The binder covers a patch of Nosema sorting nexin-3 formed by the N-terminal tail, neighbouring beta strands, a loop and one side of a helix. This surface mixes hydrophobic side chains with charged groups and exposed backbone.

Target sequence: MNILLETSISKTFCKNNKYTLYEIVCITNLPTKKNCFFKVHKRYSDFYVLHGKIKMHLKNLPPFPKKKYFKMDYSTITERMIMFDGYLRYLCHMVISNNITDECKALITSFLNIDSISLDK

Starting binder, a nanobody: EVQLVESGGGLVQAGGSLRLSCAASGRTSSILVMGWFRQAPGKERTFVARISLLFGYTYYADSVKGRFTISRDNAKNTVYLQMNSLKPEDTAIYYCAAAVLLSDGGMKEYWGQGTQVTVSS

Backbone model:
């Protein structure tokens, strides 16, 4: 088994009745991660920042959900959960297939709270 | 410990099909990912297909996309590789592999003995 980095989003939480947290379940064998199975929680703005940085390095990214300022209903949260799940899955595939720069890999692994990336892979 | 046993290899004409099986035994509840690799004579072992048992997602090498399908039978701890439209280039020893979560949070890889697939023109 080569490098493994996989994610799935299937749960959300409402934080302080103000915004949604998306639960990202992760598995990895990257040498800089102590536990190969862990969870990370991120909100829309965290994904938005990541997207802004990633699109400077990658073309052909999966669809990214648009900002909404005043309407958050179950259909929007569900749509975003599906879109973020596919988005992260694509990014993780790019990391393990070595089809991206080391800088881009670092953006993705930092987003997932993984320690510094090994140059060796 | 986990043990992996491949079966279903053999000789087949080009354009034909084979179905490989990999039965896992032992501490199978901790298996996160199972997959198939292949090694042609005199060449390096290369990735073929992977299924995340935790998330249910599948991944394929470009050379086999659309021809090969990986699937699972949770009741038997078995994964399958359906190989259609076989080509002489698919001739190889096919190995099953599993990534297993350890109690300390680490990950260990287990490998089967391999099964020969020979595709005649």
């Amino acid at each position: 088994m080569n490098i493994l980095l996989e994610t799935s989003i299937s749960k959300t939480f409402c934080k302080n009745n103000k915004y949604t947290l998306y639960e990202i379940v992760c598995i990895t064998n990257l040498p800089t991660k102590k536990n190969c199975f862990f969870k990370v929680h991120k909100r829309y703005s965290d994904f938005y920042v990541l997207h802004g940085k990633i699109k400077m390095h990658l073309k052909n990214l999966p669809p990214f959900p648009k900002k909404k300022y005043f309407k958050m209903d179950y259909s929007t949260i569900t749509e975003r959960m599906i879109m973020f799940d596919g988005y992260l899955r694509y990014l993780c595939h790019m990391v393990i297939s070595n089809n991206i720069t080391d800088e881009c890999k670092a953006l993705i692994t930092s987003f997932l709270n993984i320690d510094s990336i090994s140059l060796d892979k | 410990e986990v043990q992996l046993v491949e079966s279903g290899g053999g000789l087949v004409q080009a354009g034909g099909s084979l179905r490989l099986s990999c039965a896992a035994s032992g501490r199978t509840s901790s298996i996160l990912v199972m997959g198939w690799f292949r090694q042609a004579p005199g060449k390096e072992r290369t990735f073929v297909a992977r299924i995340s048992l935790l998330f249910g997602y599948t991944y394929y090498a470009d050379s086999v996309k659309g021809r090969f399908t990986i699937s699972r039978d949770n009741a038997k701890n078995t994964v399958y590789l359906q190989m259609n439209s076989l080509k002489p280039e698919d001739t190889a020893i096919y190995y099953c592999a599993a990534a297993v979560l350890l109690s300390d949070g680490g990950m260990k890889e287990y490998w089967g003995q391999g099964t020969q697939v020979t595709v005649s023109s």

Residues are numbered sequentially along each chain, not by an antibody scheme. All structures and binding effects here are computed, not measured. Each trial is compared with the baseline, the best design so far, and its mutations are carried forward only if it replaces that baseline.

Trial 1. Is the interaction with the target likely to be reinforced by asparagine in place of Gly106 and leucine in place of Met107, both in the binder's CDR3 loop?

Prediction: No, likely undermined. Met107 lies against target Leu4, Asn29 and Cys36, whereas leucine keeps only Cys36. Position 106 merely grazes the target either way. The shorter, branched leucine may lack methionine's reach, though the two mutations are not tested separately.

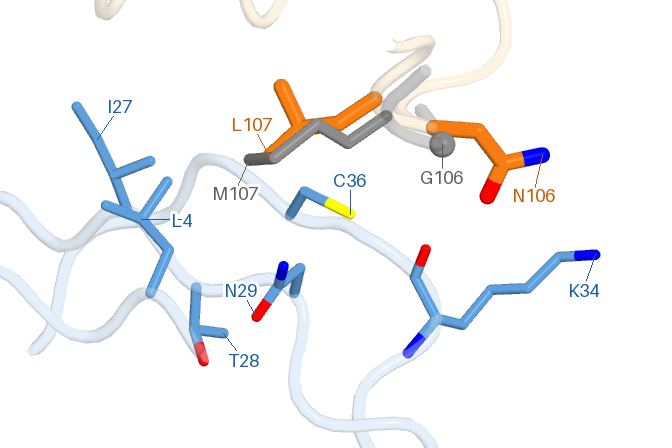
Leucine in place of Met107 and asparagine in place of Gly106, with old side chains gray, new ones orange, and target residues including Leu4, Asn29 and Cys36 blue. Each close-up shows one of several predicted models, with close polar atoms joined by dashes; the description keeps to bonds found in a majority of the models.

Trial 2. In CDR2, is the expected effect on affinity of tyrosine in place of Phe55 and serine in place of Tyr59 enhancing, neutral or detrimental?

Prediction: Strongly detrimental. In the baseline, Phe55 nestles among target Glu6, Thr7, Ser8, Val25 and Ile27, and Tyr59 rests on Glu6. The variant cannot be placed reliably, so its contacts are unknown. Crowding by the added hydroxyl and loss of the ring at 59 are both plausible causes.

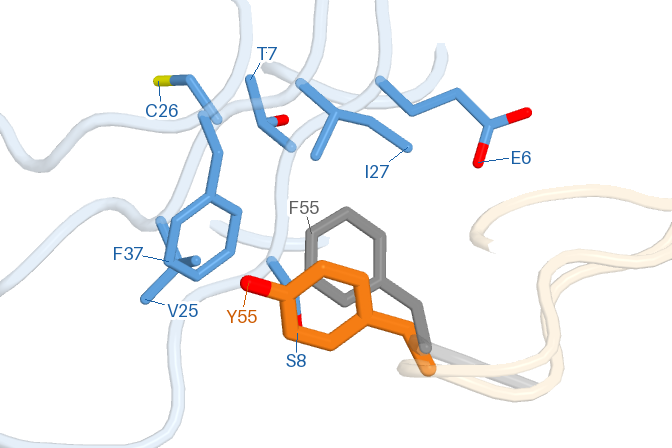
Tyrosine in place of Phe55, overlaid on the baseline pose beside target Glu6, Thr7, Ser8, Val25 and Ile27.

Trial 3. Are threonine in place of Arg50, leucine in place of Tyr59 and glutamate in place of Asp104 expected to make this a weaker binder?

Prediction: Yes, much weaker, with no dependable model of the complex. Arg50 in CDR2 normally touches target Leu4 and forms a salt bridge with Glu6, which Tyr59 also contacts. Asp104 in CDR3 only brushes target Asn35. Threonine cannot pair with a negative charge as arginine does, so disruption around Glu6 is a reasonable suspect.

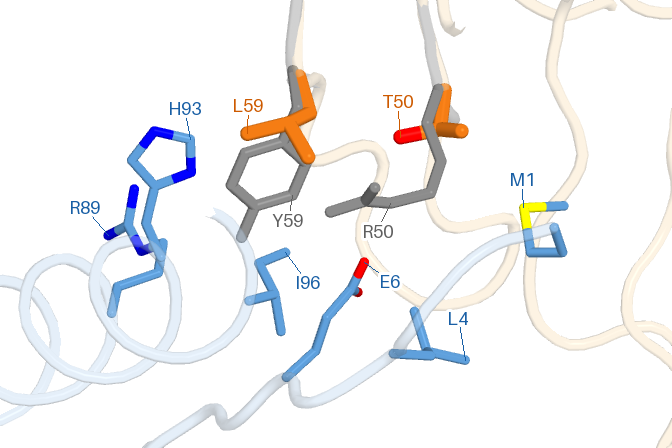
Leucine in place of Tyr59 and threonine in place of Arg50, overlaid on the baseline pose near target Leu4, Glu6, Arg89 and His93.

Trial 4. How do threonine in place of Val33 and leucine in place of Phe55 change predicted affinity?

Prediction: They probably lower it sharply. Val33 in CDR1 meets target Leu4, and Phe55 spreads across the target's strands. No convincing bound arrangement emerges for the variant. Adding a polar group at one hydrophobic contact while shrinking another may account for this.

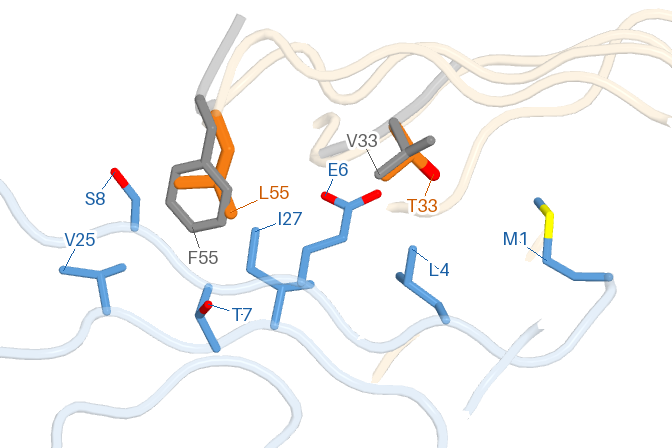
Leucine in place of Phe55 and threonine in place of Val33, with target Leu4, Glu6, Val25 and Ile27.

Trial 5. Is binding likely to be reinforced by phenylalanine in place of Leu32 and tyrosine in place of Gly105?

Prediction: No, likely undermined. Leu32 in CDR1 contacts target Ile27, and phenylalanine adds Leu4 and Cys36. Tyr105 in CDR3 keeps glycine's backbone hydrogen bond to target Cys36 and reaches target Asn35 and Phe37. However, binder Met107 loses Leu4. The new rings may disturb existing packing, so more contact need not mean a better fit.

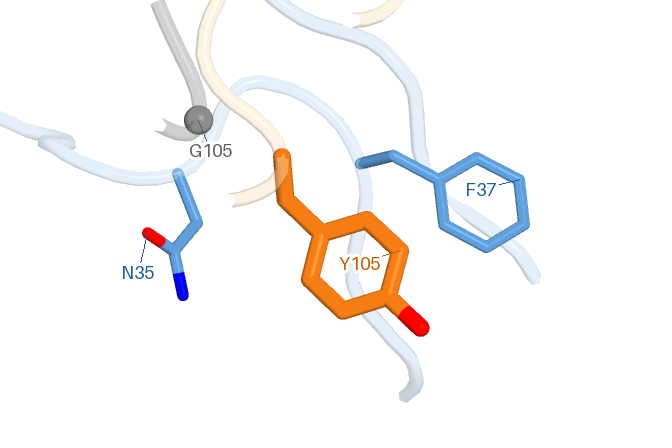
Tyrosine in place of Gly105, with target Asn35 and Phe37.

Trial 6. How would you classify the modelled effect on affinity of asparagine in place of Phe55 and threonine in place of Asp104: enhancing, neutral or detrimental?

Prediction: Detrimental. Asn55 hydrogen-bonds to the backbone of target Thr7 and still touches Ser8, but gives up Glu6, Val25 and Ile27. Position 104 stays at the fringe, near target Asn35. The new polar bond apparently does not repay the loss of broad aromatic packing.

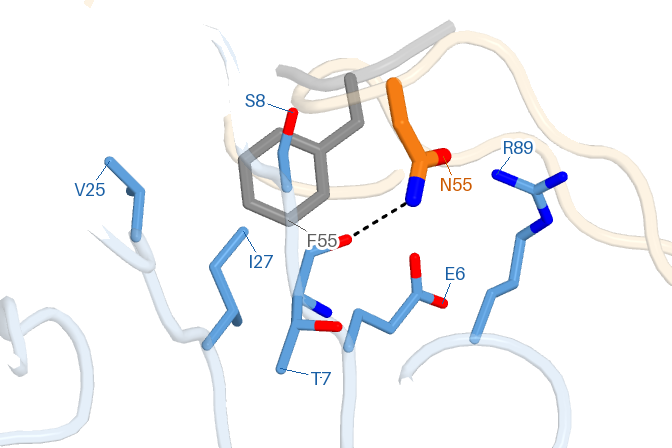
Asparagine in place of Phe55, with target Thr7, Ser8, Val25 and Ile27.

Trial 7. Do arginine in place of Ala99 and tyrosine in place of Gly106 weaken predicted binding?

Prediction: Yes, greatly. These small CDR3 residues sit at the edge of contact, Ala99 by target Met1 and Gly106 by target Cys36. The variant has no trustworthy placement, so contacts cannot explain the result. A charge near the hydrophobic tail, or a bulky ring where the loop bends, could be responsible.

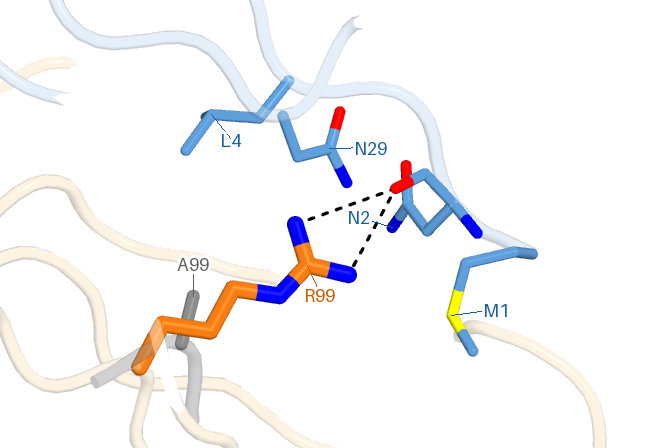
Arginine in place of Ala99, with target Met1, Asn2, Leu4 and Asn29.

Trial 8. How is affinity expected to change with tryptophan in place of Ala99, methionine in place of Leu101 and glutamate in place of Asp104?

Prediction: It probably rises, and all three CDR3 mutations enter the baseline. Where alanine hardly reached target Met1, Trp99 lies against Leu4. Met101 keeps target Cys36 but loses target Phe37, Glu104 remains peripheral, and binder Met107 gains target Thr28. Covering Leu4 with a large ring is an appealing explanation, although no mutation is isolated.

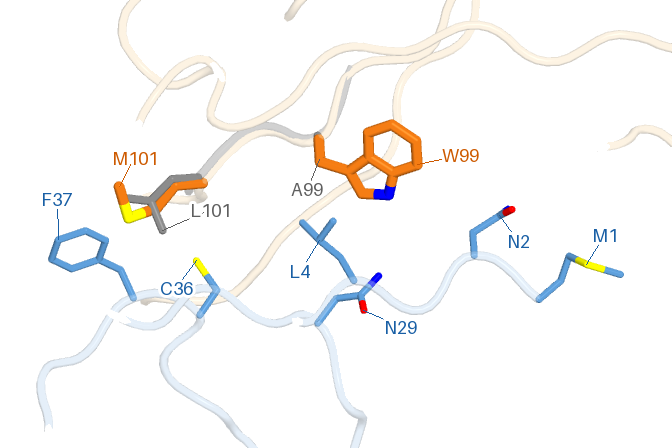
Methionine in place of Leu101 and tryptophan in place of Ala99, with target Met1, Leu4, Cys36 and Phe37.

Trial 9. Are serine in place of Arg50 and alanine in place of Tyr59 likely to reinforce the interaction?

Prediction: No, they likely undermine it severely. Neither short side chain holds a lasting contact, so target Glu6 loses both its salt bridge and the adjacent ring. Binder Met101 picks up target Phe37, while Met107 loses target Thr28. This strengthens the inference that Glu6 needs partners long enough to reach it.

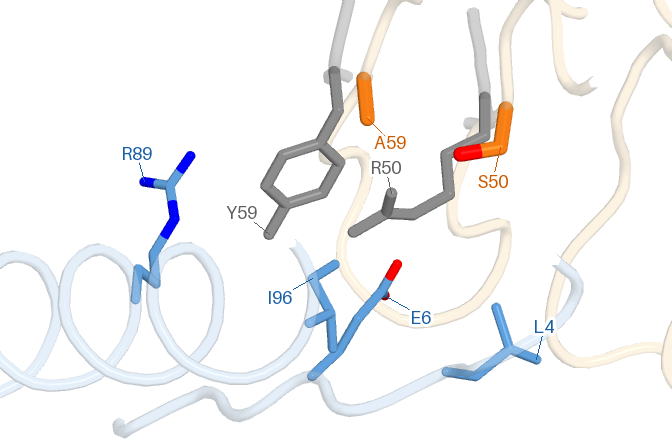
Serine in place of Arg50 and alanine in place of Tyr59, with target Leu4, Glu6 and Arg89.

Trial 10. Is the computed effect on affinity of leucine in place of Gly105 and serine in place of Glu109 enhancing, neutral or detrimental?

Prediction: Strongly detrimental. Leu105 trades the backbone hydrogen bond with target Cys36 for contact with Lys34. Further along CDR3, Ser109 loses glutamate's faint contacts with target Asn2 and Asn29, and binder Tyr57 no longer packs against target Ser8. The loop may be shifting unfavorably, but which mutation matters is unclear.

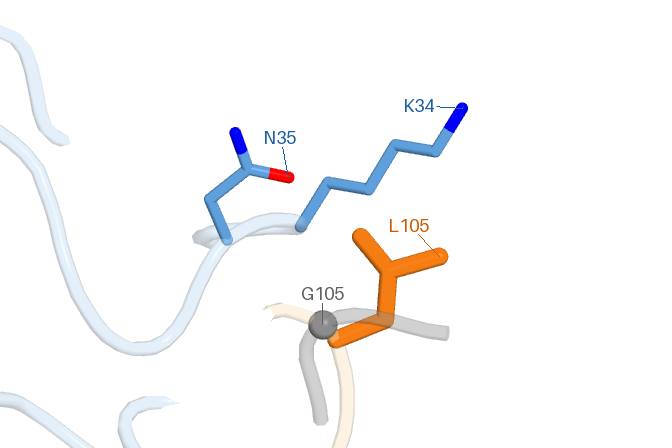
Leucine in place of Gly105, with target Lys34 and Asn35.

Trial 11. Is a weaker binder expected from tyrosine in place of Leu32, phenylalanine in place of Tyr57 and alanine in place of Gly105?

Prediction: Yes, a far weaker one. Without its hydroxyl, CDR2 residue 57 still rests on target Arg89 but loses its hydrogen bonds to Ser8 and Asp85. Ala105 loses the bond to target Cys36, while Tyr32 keeps target Ile27. Binder Tyr59 gains Arg89, and Met107 loses target Thr28. The missing hydrogen bonds plausibly dominate.

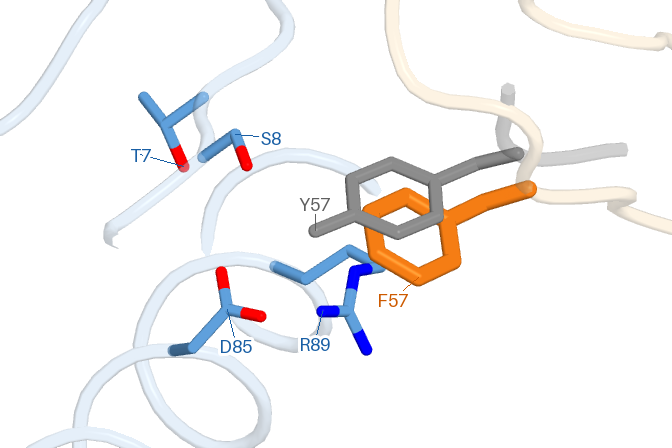
Phenylalanine in place of Tyr57, with target Ser8, Asp85 and Arg89.

Trial 12. How does asparagine in place of both Gly105 and Gly106 change modelled affinity?

Prediction: It probably raises it, and both mutations join the baseline. Asn105 exchanges the backbone bond with target Cys36 for contact with Lys34, and Asn106 only skims Cys36. Elsewhere, framework Phe47 meets target His93, Leu54 meets target Ile27, and Trp99 hydrogen-bonds to the backbone of target Asn2.

Leu105 makes the same exchange in trial 10, so Lys34 contact alone is no explanation. Here the backbone of binder Glu104 bonds to Cys36, suggesting that the loop settles into a different, favorable fit.

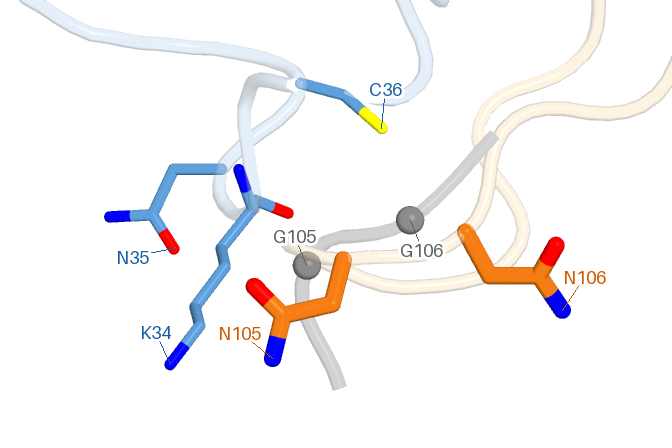
Asparagine in place of Gly105 and Gly106, with target Lys34, Asn35 and Cys36.

Trial 13. Is the interaction likely to be reinforced by leucine in place of Phe55, phenylalanine in place of Tyr59 and aspartate in place of Glu104?

Prediction: No, likely undermined. Leu55 misses target Val25, binder residues 59 and 47 both lose target His93, and Asp104 drops the backbone bond to target Cys36. Trp99 touches target Asn2 but no longer bonds to it. New contacts from Arg50 to target Leu4 and Asn105 to target Asn35 seem insufficient to offset these scattered losses.

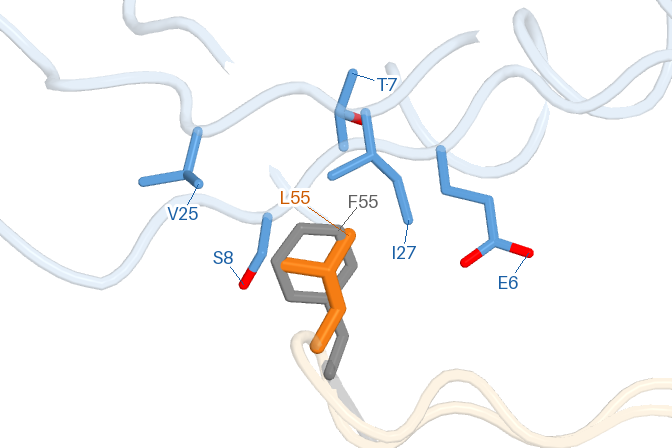
Leucine in place of Phe55, with target Glu6, Thr7, Ser8, Val25 and Ile27.

Trial 14. With serine in place of Arg50, glycine in place of Ser52 and arginine in place of Tyr57, is the expected effect on affinity enhancing, neutral or detrimental?

Prediction: Strongly detrimental, and the bound arrangement is uncertain. These mutations remove Arg50's salt bridge and Ser52's hydrogen bond to target Glu6, along with the tyrosine that links target Ser8, Asp85 and Arg89. Arg57 could in principle pair with Asp85, but might also be repelled by Arg89.

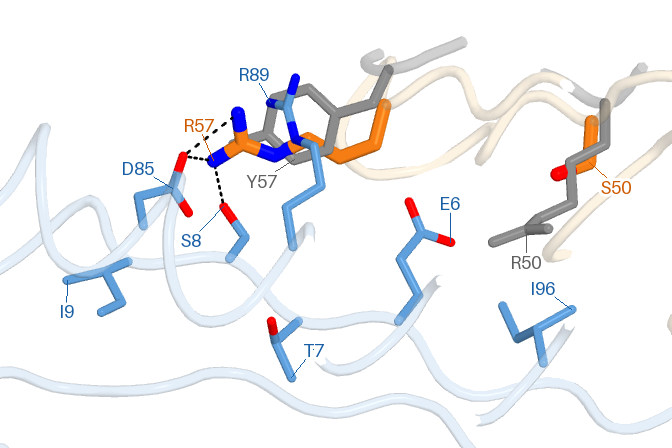
Arginine in place of Tyr57 and serine in place of Arg50, with target Glu6, Ser8, Asp85 and Arg89.

Trial 15. Are aspartate in place of Tyr57 and phenylalanine in place of Met101 predicted to weaken binding?

Prediction: Yes, substantially. Asp57 forms a salt bridge with target Arg89 but forfeits the hydrogen bonds to Ser8 and Asp85. Phe101 sits more fully against target Cys36 and Phe37. Meanwhile, binder Phe47, Tyr59 and Trp99 lose interactions with target His93, Glu6 and Asn2, respectively. One charge pair seems a poor exchange for this wider network.

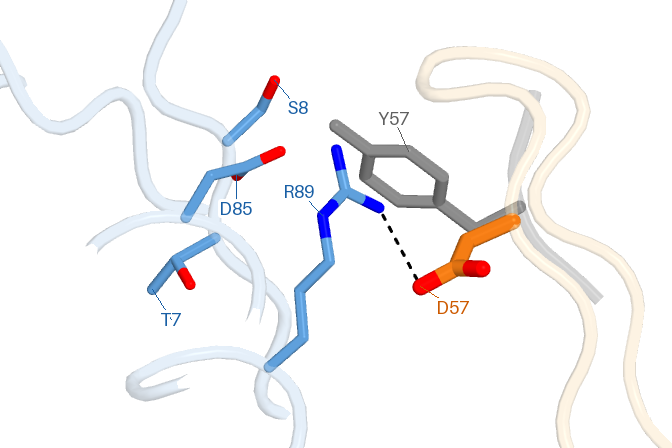
Aspartate in place of Tyr57, with target Ser8, Asp85 and Arg89.

Trial 16. How do serine in place of Arg50 and tyrosine in place of Ser103 change computed affinity?

Prediction: They probably lower it greatly. The salt bridge to target Glu6 disappears, as do packing against target His93 and Trp99's bond to target Asn2. In CDR3, Tyr103 loses serine's slight contact with target Cys36. Binder Asn105 gains target Asn35 and hydrogen bonds to Cys36, without rescuing the design. Arg50 again looks important, though it is never mutated alone.

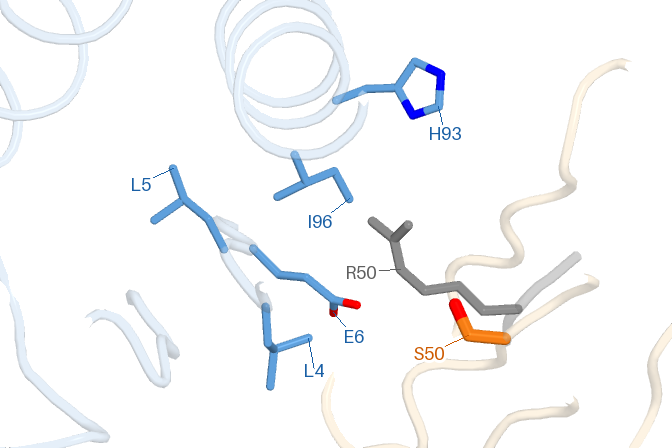
Serine in place of Arg50, with target Leu4, Glu6 and His93.

Trial 17. Is binding likely to be reinforced by isoleucine in place of Leu54 and alanine in place of Glu109?

Prediction: Yes, likely reinforced, and both mutations are kept. Ile54 in CDR2 retains leucine's contacts with target Ile27 and Phe37. Ala109 simply rests against target Asn2, giving up glutamate's hydrogen bonds there and its contact with Met1. Binder Met107 gains target Ile27, while the binder's own Phe37 loses Asn2. The contacts do not clearly explain the gain, though alanine may spare the cost of partly burying a charge.

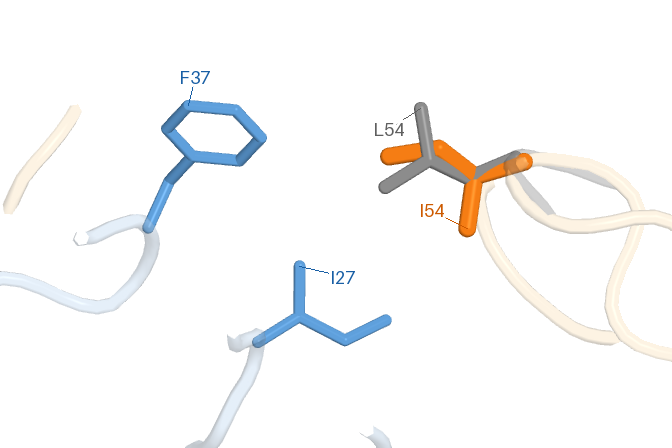
Isoleucine in place of Leu54, with target Ile27 and Phe37.

The best design combines trials 8, 12 and 17, carrying Ile54, Trp99, Met101, Glu104, Asn105, Asn106 and Ala109. It is predicted to be far better than the starting nanobody, with a confidently modelled interface.

Final sequence: EVQLVESGGGLVQAGGSLRLSCAASGRTSSILVMGWFRQAPGKERTFVARISLIFGYTYYADSVKGRFTISRDNAKNTVYLQMNSLKPEDTAIYYCAAWVMLSENNMKAYWGQGTQVTVSS

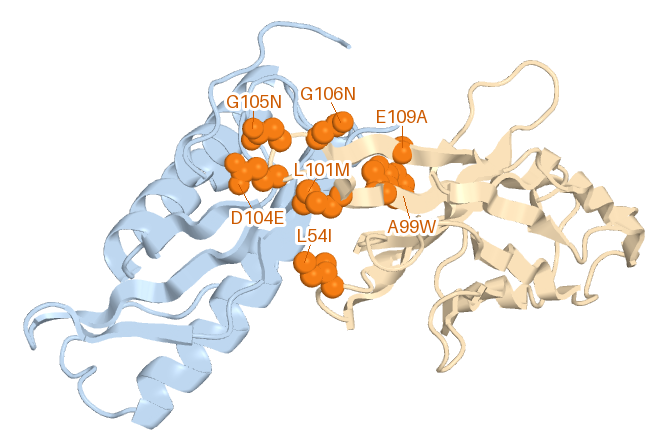
The whole final complex, with the target pale blue, the binder pale orange and side chains that differ from the start as orange spheres.

Against this target, the predictions favor a CDR2 that combines polar pairing with aromatic packing. Binder Arg50 and Ser52 supply a positive charge and a hydroxyl for target Glu6, while Tyr59 spans Glu6 and the target helix. Phe55 provides a nonpolar ring reaching target Val25 and Ile27, and Tyr57 hydrogen-bonds to target Ser8, Asp85 and Arg89.

They also favor hydrophobic cover over target Leu4, Ile27, Cys36 and Phe37, supplied by binder Leu32, Val33, Ile54, Trp99, Met101 and the long, flexible Met107. CDR3 fares best with asparagines at 105 and 106, alanine at 109 and a backbone hydrogen bond to target Cys36, although these preferences come from combined mutations.

The changes to avoid, according to the same predictions, are shortening Arg50, replacing the rings at 55, 57 or 59, and adding bulk or a new charge pair at the expense of existing contacts.